# Side-chain substitutions in a minibinder against an acyl carrier protein

The target is an acyl carrier protein from Campylobacterales, and the binder is an 83-residue minibinder.

Target sequence: MTRLEFDKKIKELDLTRKTFAEIANVSYSGISTNWKDDKEIPSWVEPFLYYYEKSKTFDTFLSAIEKYKDKD

Starting design: SNRPLSPELRAFILRQAEENATQFLSFVPIAAKIGGDDPSEAHTKRPAARILRRALRVLGEERGAEEEIAARVEEILRRLRAQ

This is the structural model for those sequences.
Amino acid sequence: MTRLEFDKKIKELDLTRKTFAEIANVSYSGISTNWKDDKEIPSWVEPFLYYYEKSKTFDTFLSAIEKYKDKD
Amino acid sequence: SNRPLSPELRAFILRQAEENATQFLSFVPIAAKIGGDDPSEAHTKRPAARILRRALRVLGEERGAEEEIAARVEEILRRLRAQ
Repeated sequence: MTRLEFDKKIKELDLTRKTFAEIANVSYSGISTNWKDDKEIPSWVEPFLYYYEKSKTFDTFLSAIEKYKDKD
Repeated sequence: SNRPLSPELRAFILRQAEENATQFLSFVPIAAKIGGDDPSEAHTKRPAARILRRALRVLGEERGAEEEIAARVEEILRRLRAQ
């Protein structure tokens, strides 16, 4: 996955580089400095984002359940 | 009052939460193999814990659950390492 593909994918997931860094427990400065524009996204990142996307689907389901609960 | 969900729906939510958390944690062995930086359990533990916590919150069971969540994450990792 290229840096351009990474930036596009996180934007689609409503993430910034900073929030991605927090979620994945990597340094934000490391992303800006070491993940170069065209070449060197660590290979674990692409499948991580795939499962993050699936987890958002589950979170949406949980939100729907929460709306239907009686909170009287 | 906060009504409990049916036992069947509760079981489904907890099963799905564990499956989603396991998917994140499944990269610990793979990531250690392929990354120059060890993408360590920390890359996957935080999102896995967040999924479990969110499910417990929806079930009204989140209070005081942090030790249980951490223990569940570690148990899932133990199982993945044994494969």

The starting design lays two helices against a mostly helical surface. On binder helix 1, Phe24 and Phe27 meet a patch formed by the target's Pro47, Phe48, Tyr51 and Tyr52, while Gln16, Ala17 and Asn20 gather around target Phe58. Helix 2 runs from His43, beside target Ala24 and Asn25, to Arg54 and Val58, which rest on target Leu62. All structures and effects described here are a model's predictions, plausible but not verified by experiment.

Each round tests a substitution on the baseline, the best design so far.

Round 1. I13Y replaces a helix 1 isoleucine that only grazes target Phe58, Phe61, Leu62 and Ile65. The variant is far less likely to bind, by the model, and is dropped. No reliable bound arrangement emerges, so there are no new contacts to read. A plausible inference is that the large, polar-tipped ring does not fit this hydrophobic space.

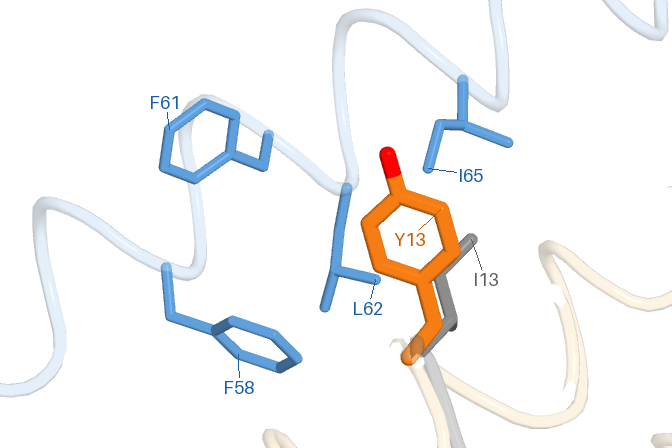
I13Y is shown with the old side chain in gray, the new one in orange, and target Phe58, Phe61, Leu62 and Ile65 in blue. The close-ups each come from a single predicted structure, whose polar contacts are dashed; the discussion ignores those that don't recur across predictions.

Round 2. Q16N shortens a helix 1 side chain that lies against target Phe58. Predicted binding is about the same, and the baseline stays. Asparagine still reaches the ring, which suggests that either amide length serves.

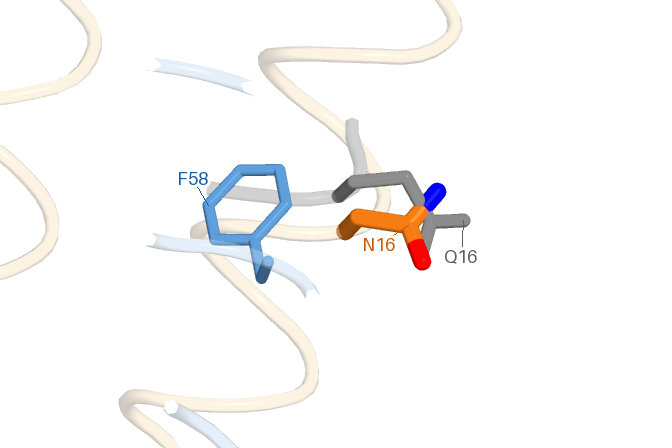
Q16N is shown beside target Phe58.

Round 3. F27L exchanges a helix 1 ring, resting on target Pro47 and Tyr51, for a branched aliphatic side chain. This design is expected to be a much stronger binder and becomes the baseline. Leucine keeps both partners and adds target Phe48. Elsewhere, binder Leu5 meets target Tyr68, and binder Arg46 touches and hydrogen-bonds to target Asn25. Leucine probably fits among the target's rings better than a rigid phenyl group does, letting the whole binder settle.

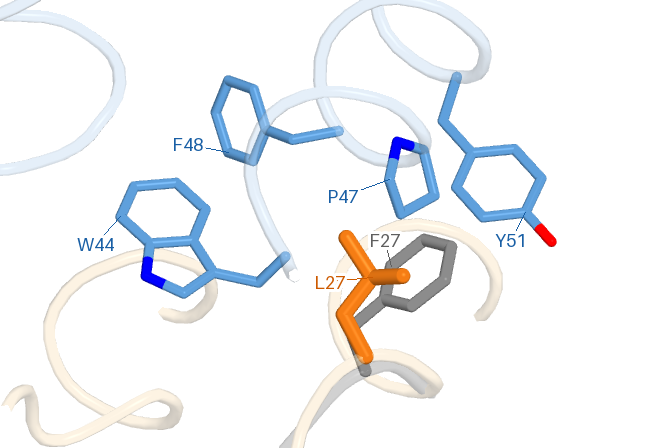
F27L is shown with target Trp44, Pro47, Phe48 and Tyr51.

Round 4. P47M changes the binder's own Pro47, in helix 2, which touches target Phe48. The substitution is predicted to stabilize the complex and is carried forward. Methionine has the same partner, while binder Gln23 gains target Lys54 and binder Asp38 gains target Val26. Binder His43 leaves Val26 and hydrogen-bonds to the target backbone at Ile23 instead of Ala24 and Asn25. Proline lacks the backbone NH that a helix uses, so methionine may help through a more regular helix, through its flexible hydrophobic side chain, or both.

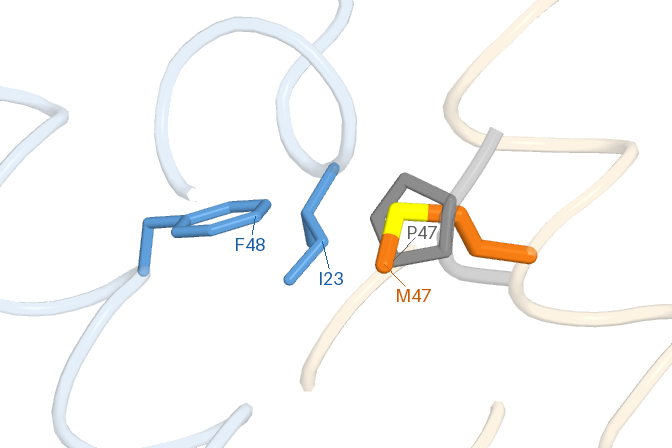
P47M is shown with target Ile23 and Phe48.

Round 5. A17M lengthens a small helix 1 residue in contact with target Phe58. By the model, the variant is about as likely to bind as the baseline, and it is not kept. Methionine stays on Phe58, which binder Ala55 now also touches, and binder Leu9 reaches target Ile65. The extra bulk seems tolerated, but added contacts need not mean added stability.

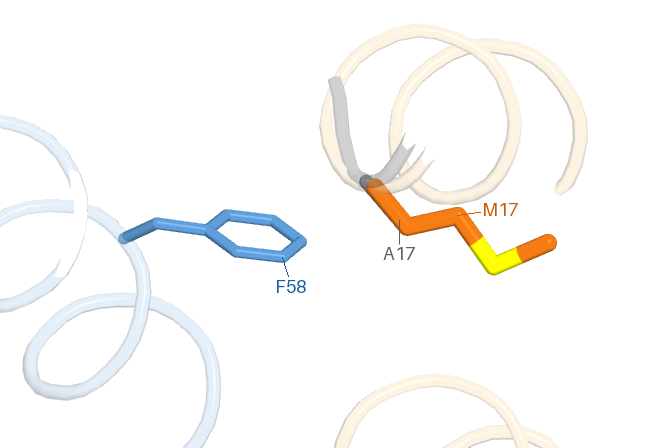
A17M is shown next to target Phe58.

Round 6. A55F puts a ring on helix 2 where alanine just brushes target Leu62. It is predicted to destabilize the complex greatly, so alanine stays. The phenylalanine finds no consistent partner. Binder Asn20 and Ile51 lose target Phe58, and binder Asp38 loses target Val26, although backbone hydrogen bonds appear from binder Asp37 and Leu59 to target Trp44 and Lys69, respectively. The ring likely lacks room and shifts the helices out of position.

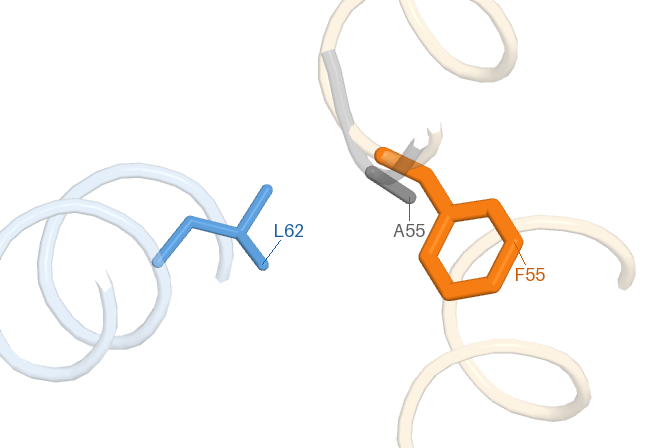
A55F is shown near target Leu62.

Round 7. R3I alters the binder's N-terminal loop, where arginine leans on target Tyr68 and hydrogen-bonds to it. Expected binding strength is essentially unchanged, and the baseline holds. Isoleucine still touches Tyr68, and its backbone hydrogen-bonds to that of target Lys69, perhaps an even trade.

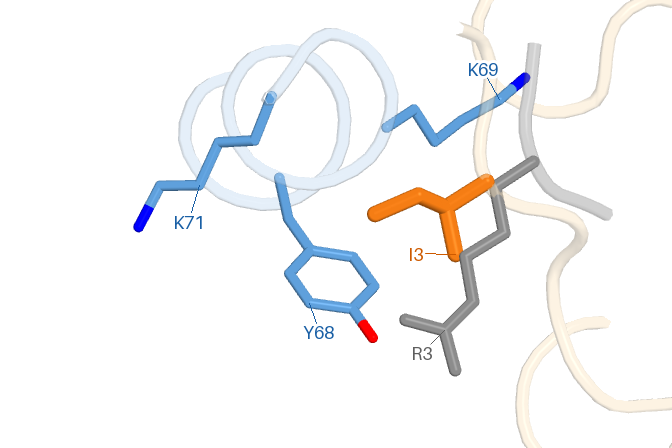
R3I is shown with target Tyr68, Lys69 and Lys71.

Round 8. F12Y adds a hydroxyl to the helix 1 ring that sits against target Phe61. The complex is predicted to be about equally stable, and the substitution is set aside. Tyrosine makes the same contact, so the ring presumably does the work in both versions.

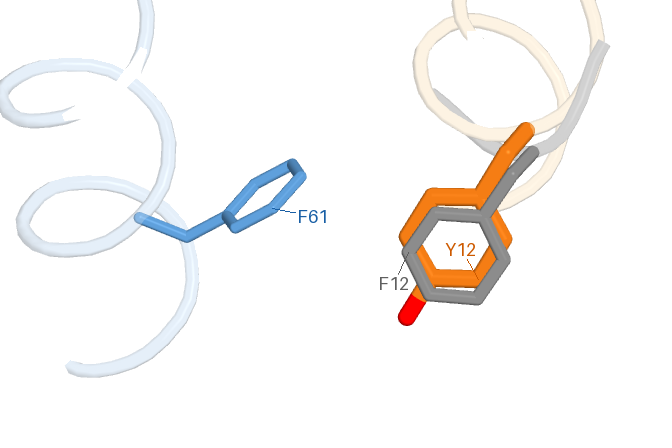
F12Y is shown beside target Phe61.

Round 9. N2L makes a loop residue touching target Lys69 hydrophobic. The variant is expected to be neither a stronger nor a weaker binder and is not adopted. Leucine remains against Lys69, while binder Arg3 loses its packing against target Tyr68. These peripheral contacts appear to count for little.

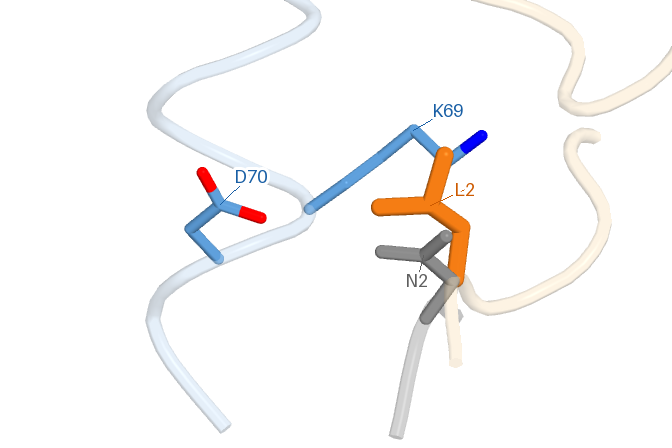
N2L is shown with target Lys69 and Asp70.

Round 10. R54E reverses a charge on helix 2. The arginine forms salt bridges with target Asp59 and Glu66, hydrogen-bonds to Ser63 and lies on Leu62. Predicted stability hardly changes, and the baseline is retained. Glutamate keeps only the Leu62 packing and sits near the like-charged Glu66. However, binder Arg50 takes over the bridge to Asp59, and binder Leu9 and Ala55 reach target Ile65 and Phe58, respectively, which may offset the loss.

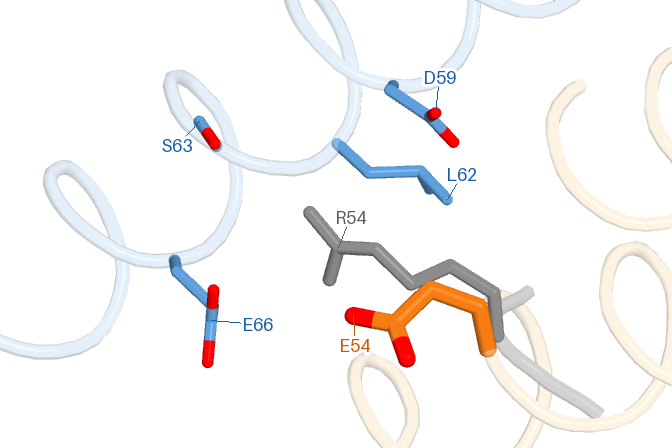
R54E is shown with target Asp59, Leu62, Ser63 and Glu66.

Round 11. L9V trims a helix 1 residue that only skims target Phe61 and Ile65. The model finds binding about equally likely, and leucine stays. Valine has no lasting contact with the target, but there was probably little to lose.

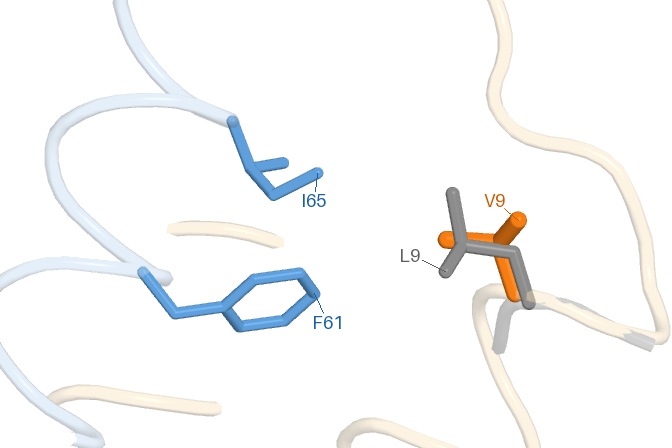
L9V is shown near target Phe61 and Ile65.

Round 12. N2R places a positive charge where the loop asparagine touches target Lys69. The predicted effect on the complex is neutral, leaving the baseline in place. Arginine forms a salt bridge with target Asp70 but also lies against the positive Lys69, so attraction and repulsion may cancel. Since leucine is neutral here too, the position may simply matter little.

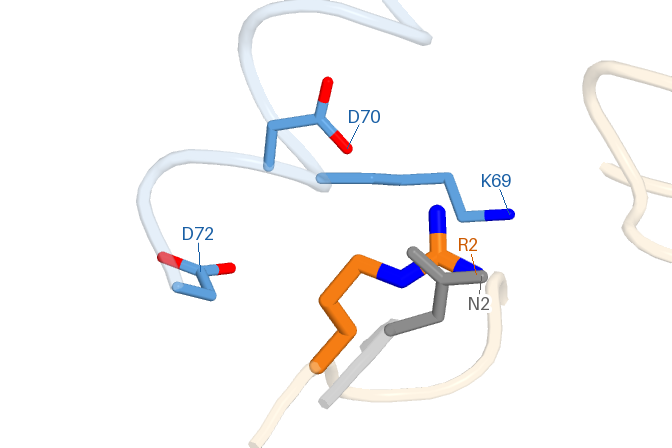
N2R is shown with target Lys69, Asp70 and Asp72.

Round 13. N20L replaces a helix 1 asparagine that contacts target Phe58 and hydrogen-bonds to the backbone of target Ser55. The variant is expected to bind about as strongly as the baseline and is not carried forward. Leucine spreads across target Tyr51, Lys54, Ser55 and Phe58, and binder Gln23 hydrogen-bonds to Lys54. The wider packing may only repay the loss of the asparagine's hydrogen bond and of binder Ile51's contact with Phe58.

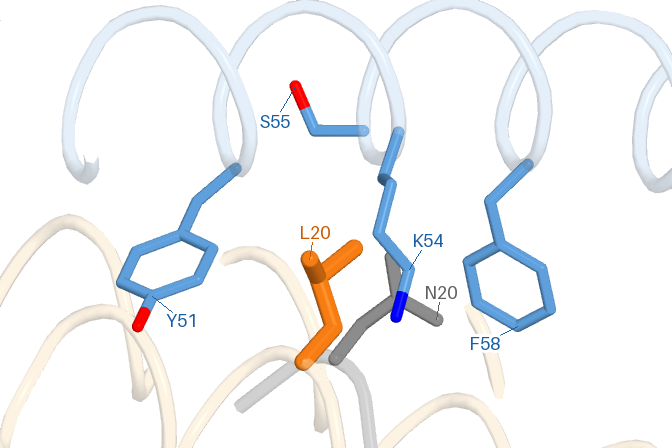
N20L is shown among target Tyr51, Lys54, Ser55 and Phe58.

Round 14. R3K keeps the charge of the loop arginine that touches and hydrogen-bonds to target Tyr68. By the model, binding is about as likely as before, so arginine remains. Lysine makes no settled contact with the target, suggesting that this interaction with Tyr68 is dispensable.

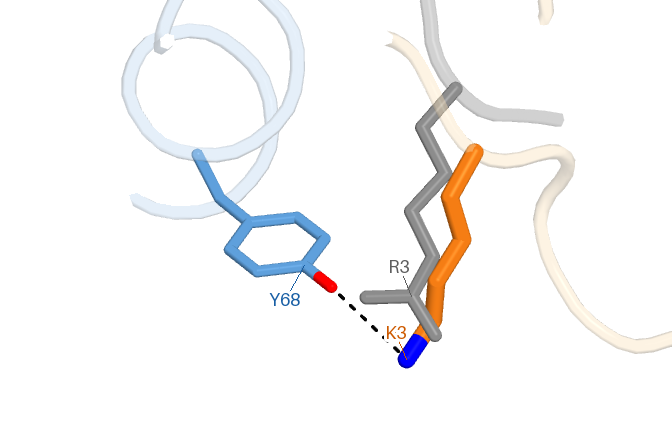
R3K is shown near target Tyr68.

Round 15. I13R introduces a long, charged side chain where the helix 1 isoleucine now rests on target Phe61 and Leu62. The result is expected to be a far weaker binder and is discarded. As with tyrosine, the model cannot place the binder with confidence. Both replacements are larger and more polar than isoleucine, so crowding, the cost of burying a polar group, or both could be responsible.

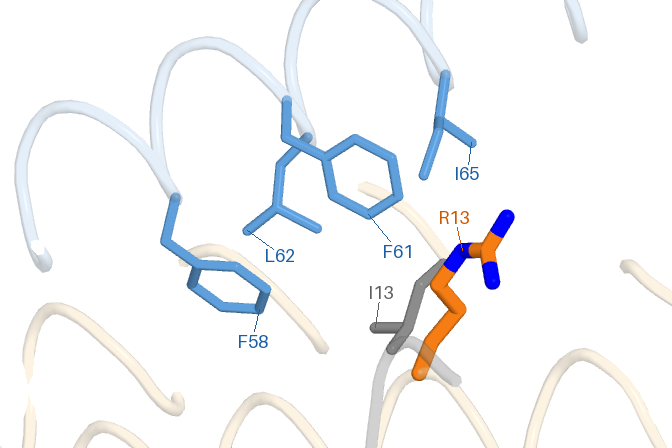
I13R is shown with target Phe58, Phe61, Leu62 and Ile65.

Round 16. G60T adds a side chain in the loop after helix 2, where glycine has only a glancing contact with target Lys69. Predicted stability stays level, and glycine is kept. Threonine scarcely reaches Lys69 either, though binder Leu9 gains target Ile65. The position seems too marginal to have much influence.

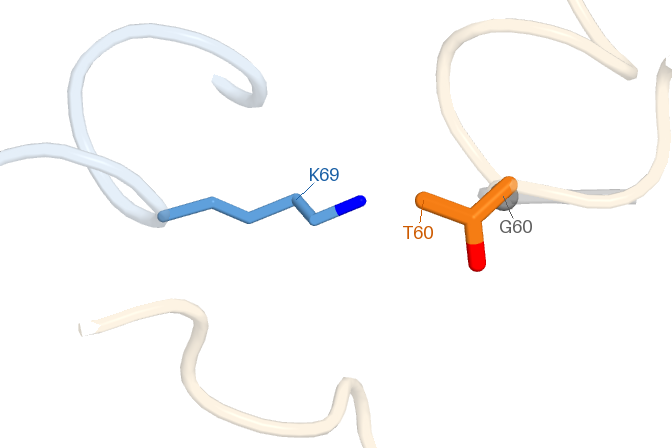
G60T is shown near target Lys69.

Round 17. H43F swaps rings on helix 2, where histidine contacts target Ala24 and Asn25 and hydrogen-bonds to the backbone of target Ile23. The variant is less likely to bind, by the model, and histidine stays. Phenylalanine touches the same residues but cannot make the hydrogen bond, a likely cause of the decline. Binder Asn20, Gln23 and Asp38 also lose target Phe58, Lys54 and Val26, respectively. New contacts from binder Arg3 to target Asp72 and from binder Asn20 to target Ser55 apparently do not compensate.

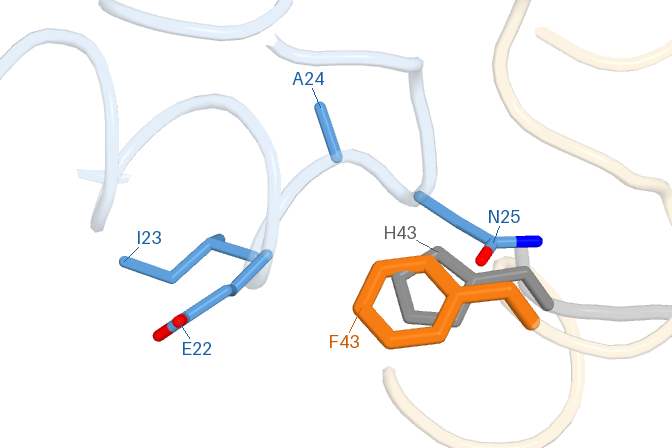
H43F is shown with target Glu22, Ile23, Ala24 and Asn25.

Round 18. D38A removes a carboxylate from the loop between the binder's interface helices. The aspartate touches target Val26 and Trp44 and makes a backbone hydrogen bond to Trp44. The substitution is predicted to stabilize the complex and joins the baseline. Alanine lies against Trp44, and neighboring binder Asp37 now supplies the backbone hydrogen bond. Binder Asn20 moves from target Phe58 to Ser55 and hydrogen-bonds to the backbone of target Tyr51. A methyl group probably suits this nonpolar spot better than a charge that must shed water to enter it.

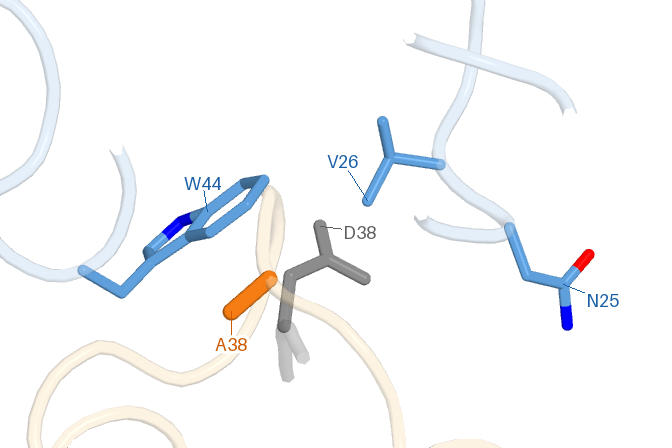
D38A is shown with target Asn25, Val26 and Trp44.

Round 19. D37N neutralizes the adjacent loop aspartate, whose backbone hydrogen-bonds to target Trp44. Expected binding strength is much the same, and the baseline stands. Asparagine keeps that bond and adds a contact with target Gly30. A backbone interaction is available to either residue, which may explain the indifference.

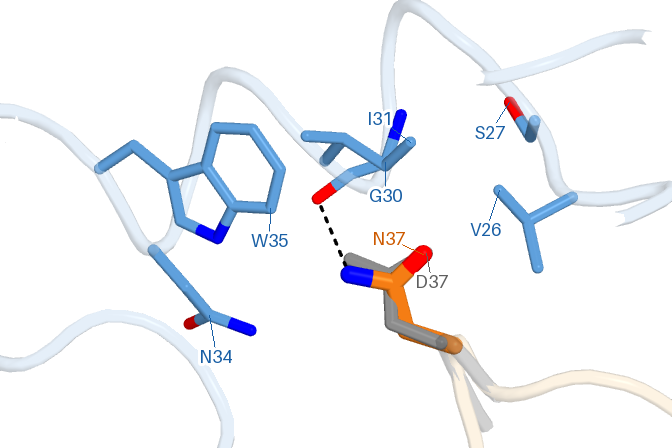
D37N is shown with target Val26, Ser27, Gly30, Ile31, Asn34 and Trp35.

The best design of the series is F27L+P47M+D38A. It is expected to be a much stronger binder than the starting design, and its interface is modelled with confidence.

Final design: SNRPLSPELRAFILRQAEENATQFLSLVPIAAKIGGDAPSEAHTKRMAARILRRALRVLGEERGAEEEIAARVEEILRRLRAQ

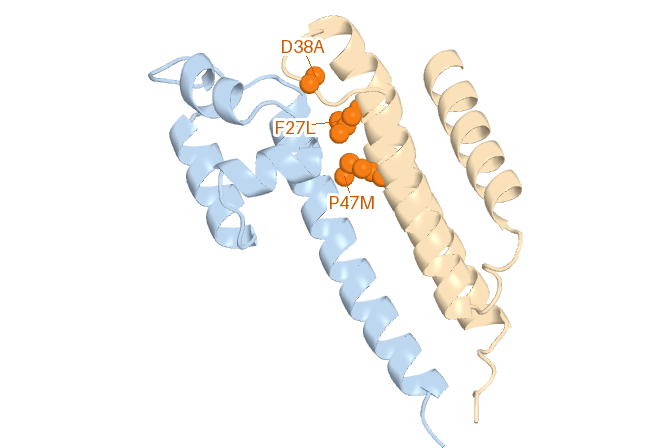
The final complex is shown with the target in pale blue, the binder in pale orange, and the side chains of F27L+P47M+D38A as orange spheres.

The predictions favor a binder that covers the target's hydrophobic stretch from Trp44 to Ile65 with well-fitted nonpolar side chains. Around target Phe48, that means leucine over phenylalanine at binder position 27 and methionine over proline at 47, alongside binder Phe24. At target Trp44, alanine is preferred to aspartate at binder position 38, with binder Ile30, Ile34 and Pro39 completing the cover. Binder Leu5, Ile51 and Val58 extend the packing along the target helix, although, like the other supporting residues, they are not varied here.

The model also favors keeping a compact hydrophobic isoleucine at binder position 13, a small alanine at 55, and a histidine at 43 that can hydrogen-bond to the target backbone. It disfavors large polar residues at 13, a bulky ring at 55 and a purely nonpolar ring at 43. The substitutions tried at binder positions 2, 3, 9, 12, 16, 17, 20, 37, 54 and 60 make little predicted difference, suggesting that fit at a few positions matters more to this target than extra contacts or any one salt bridge.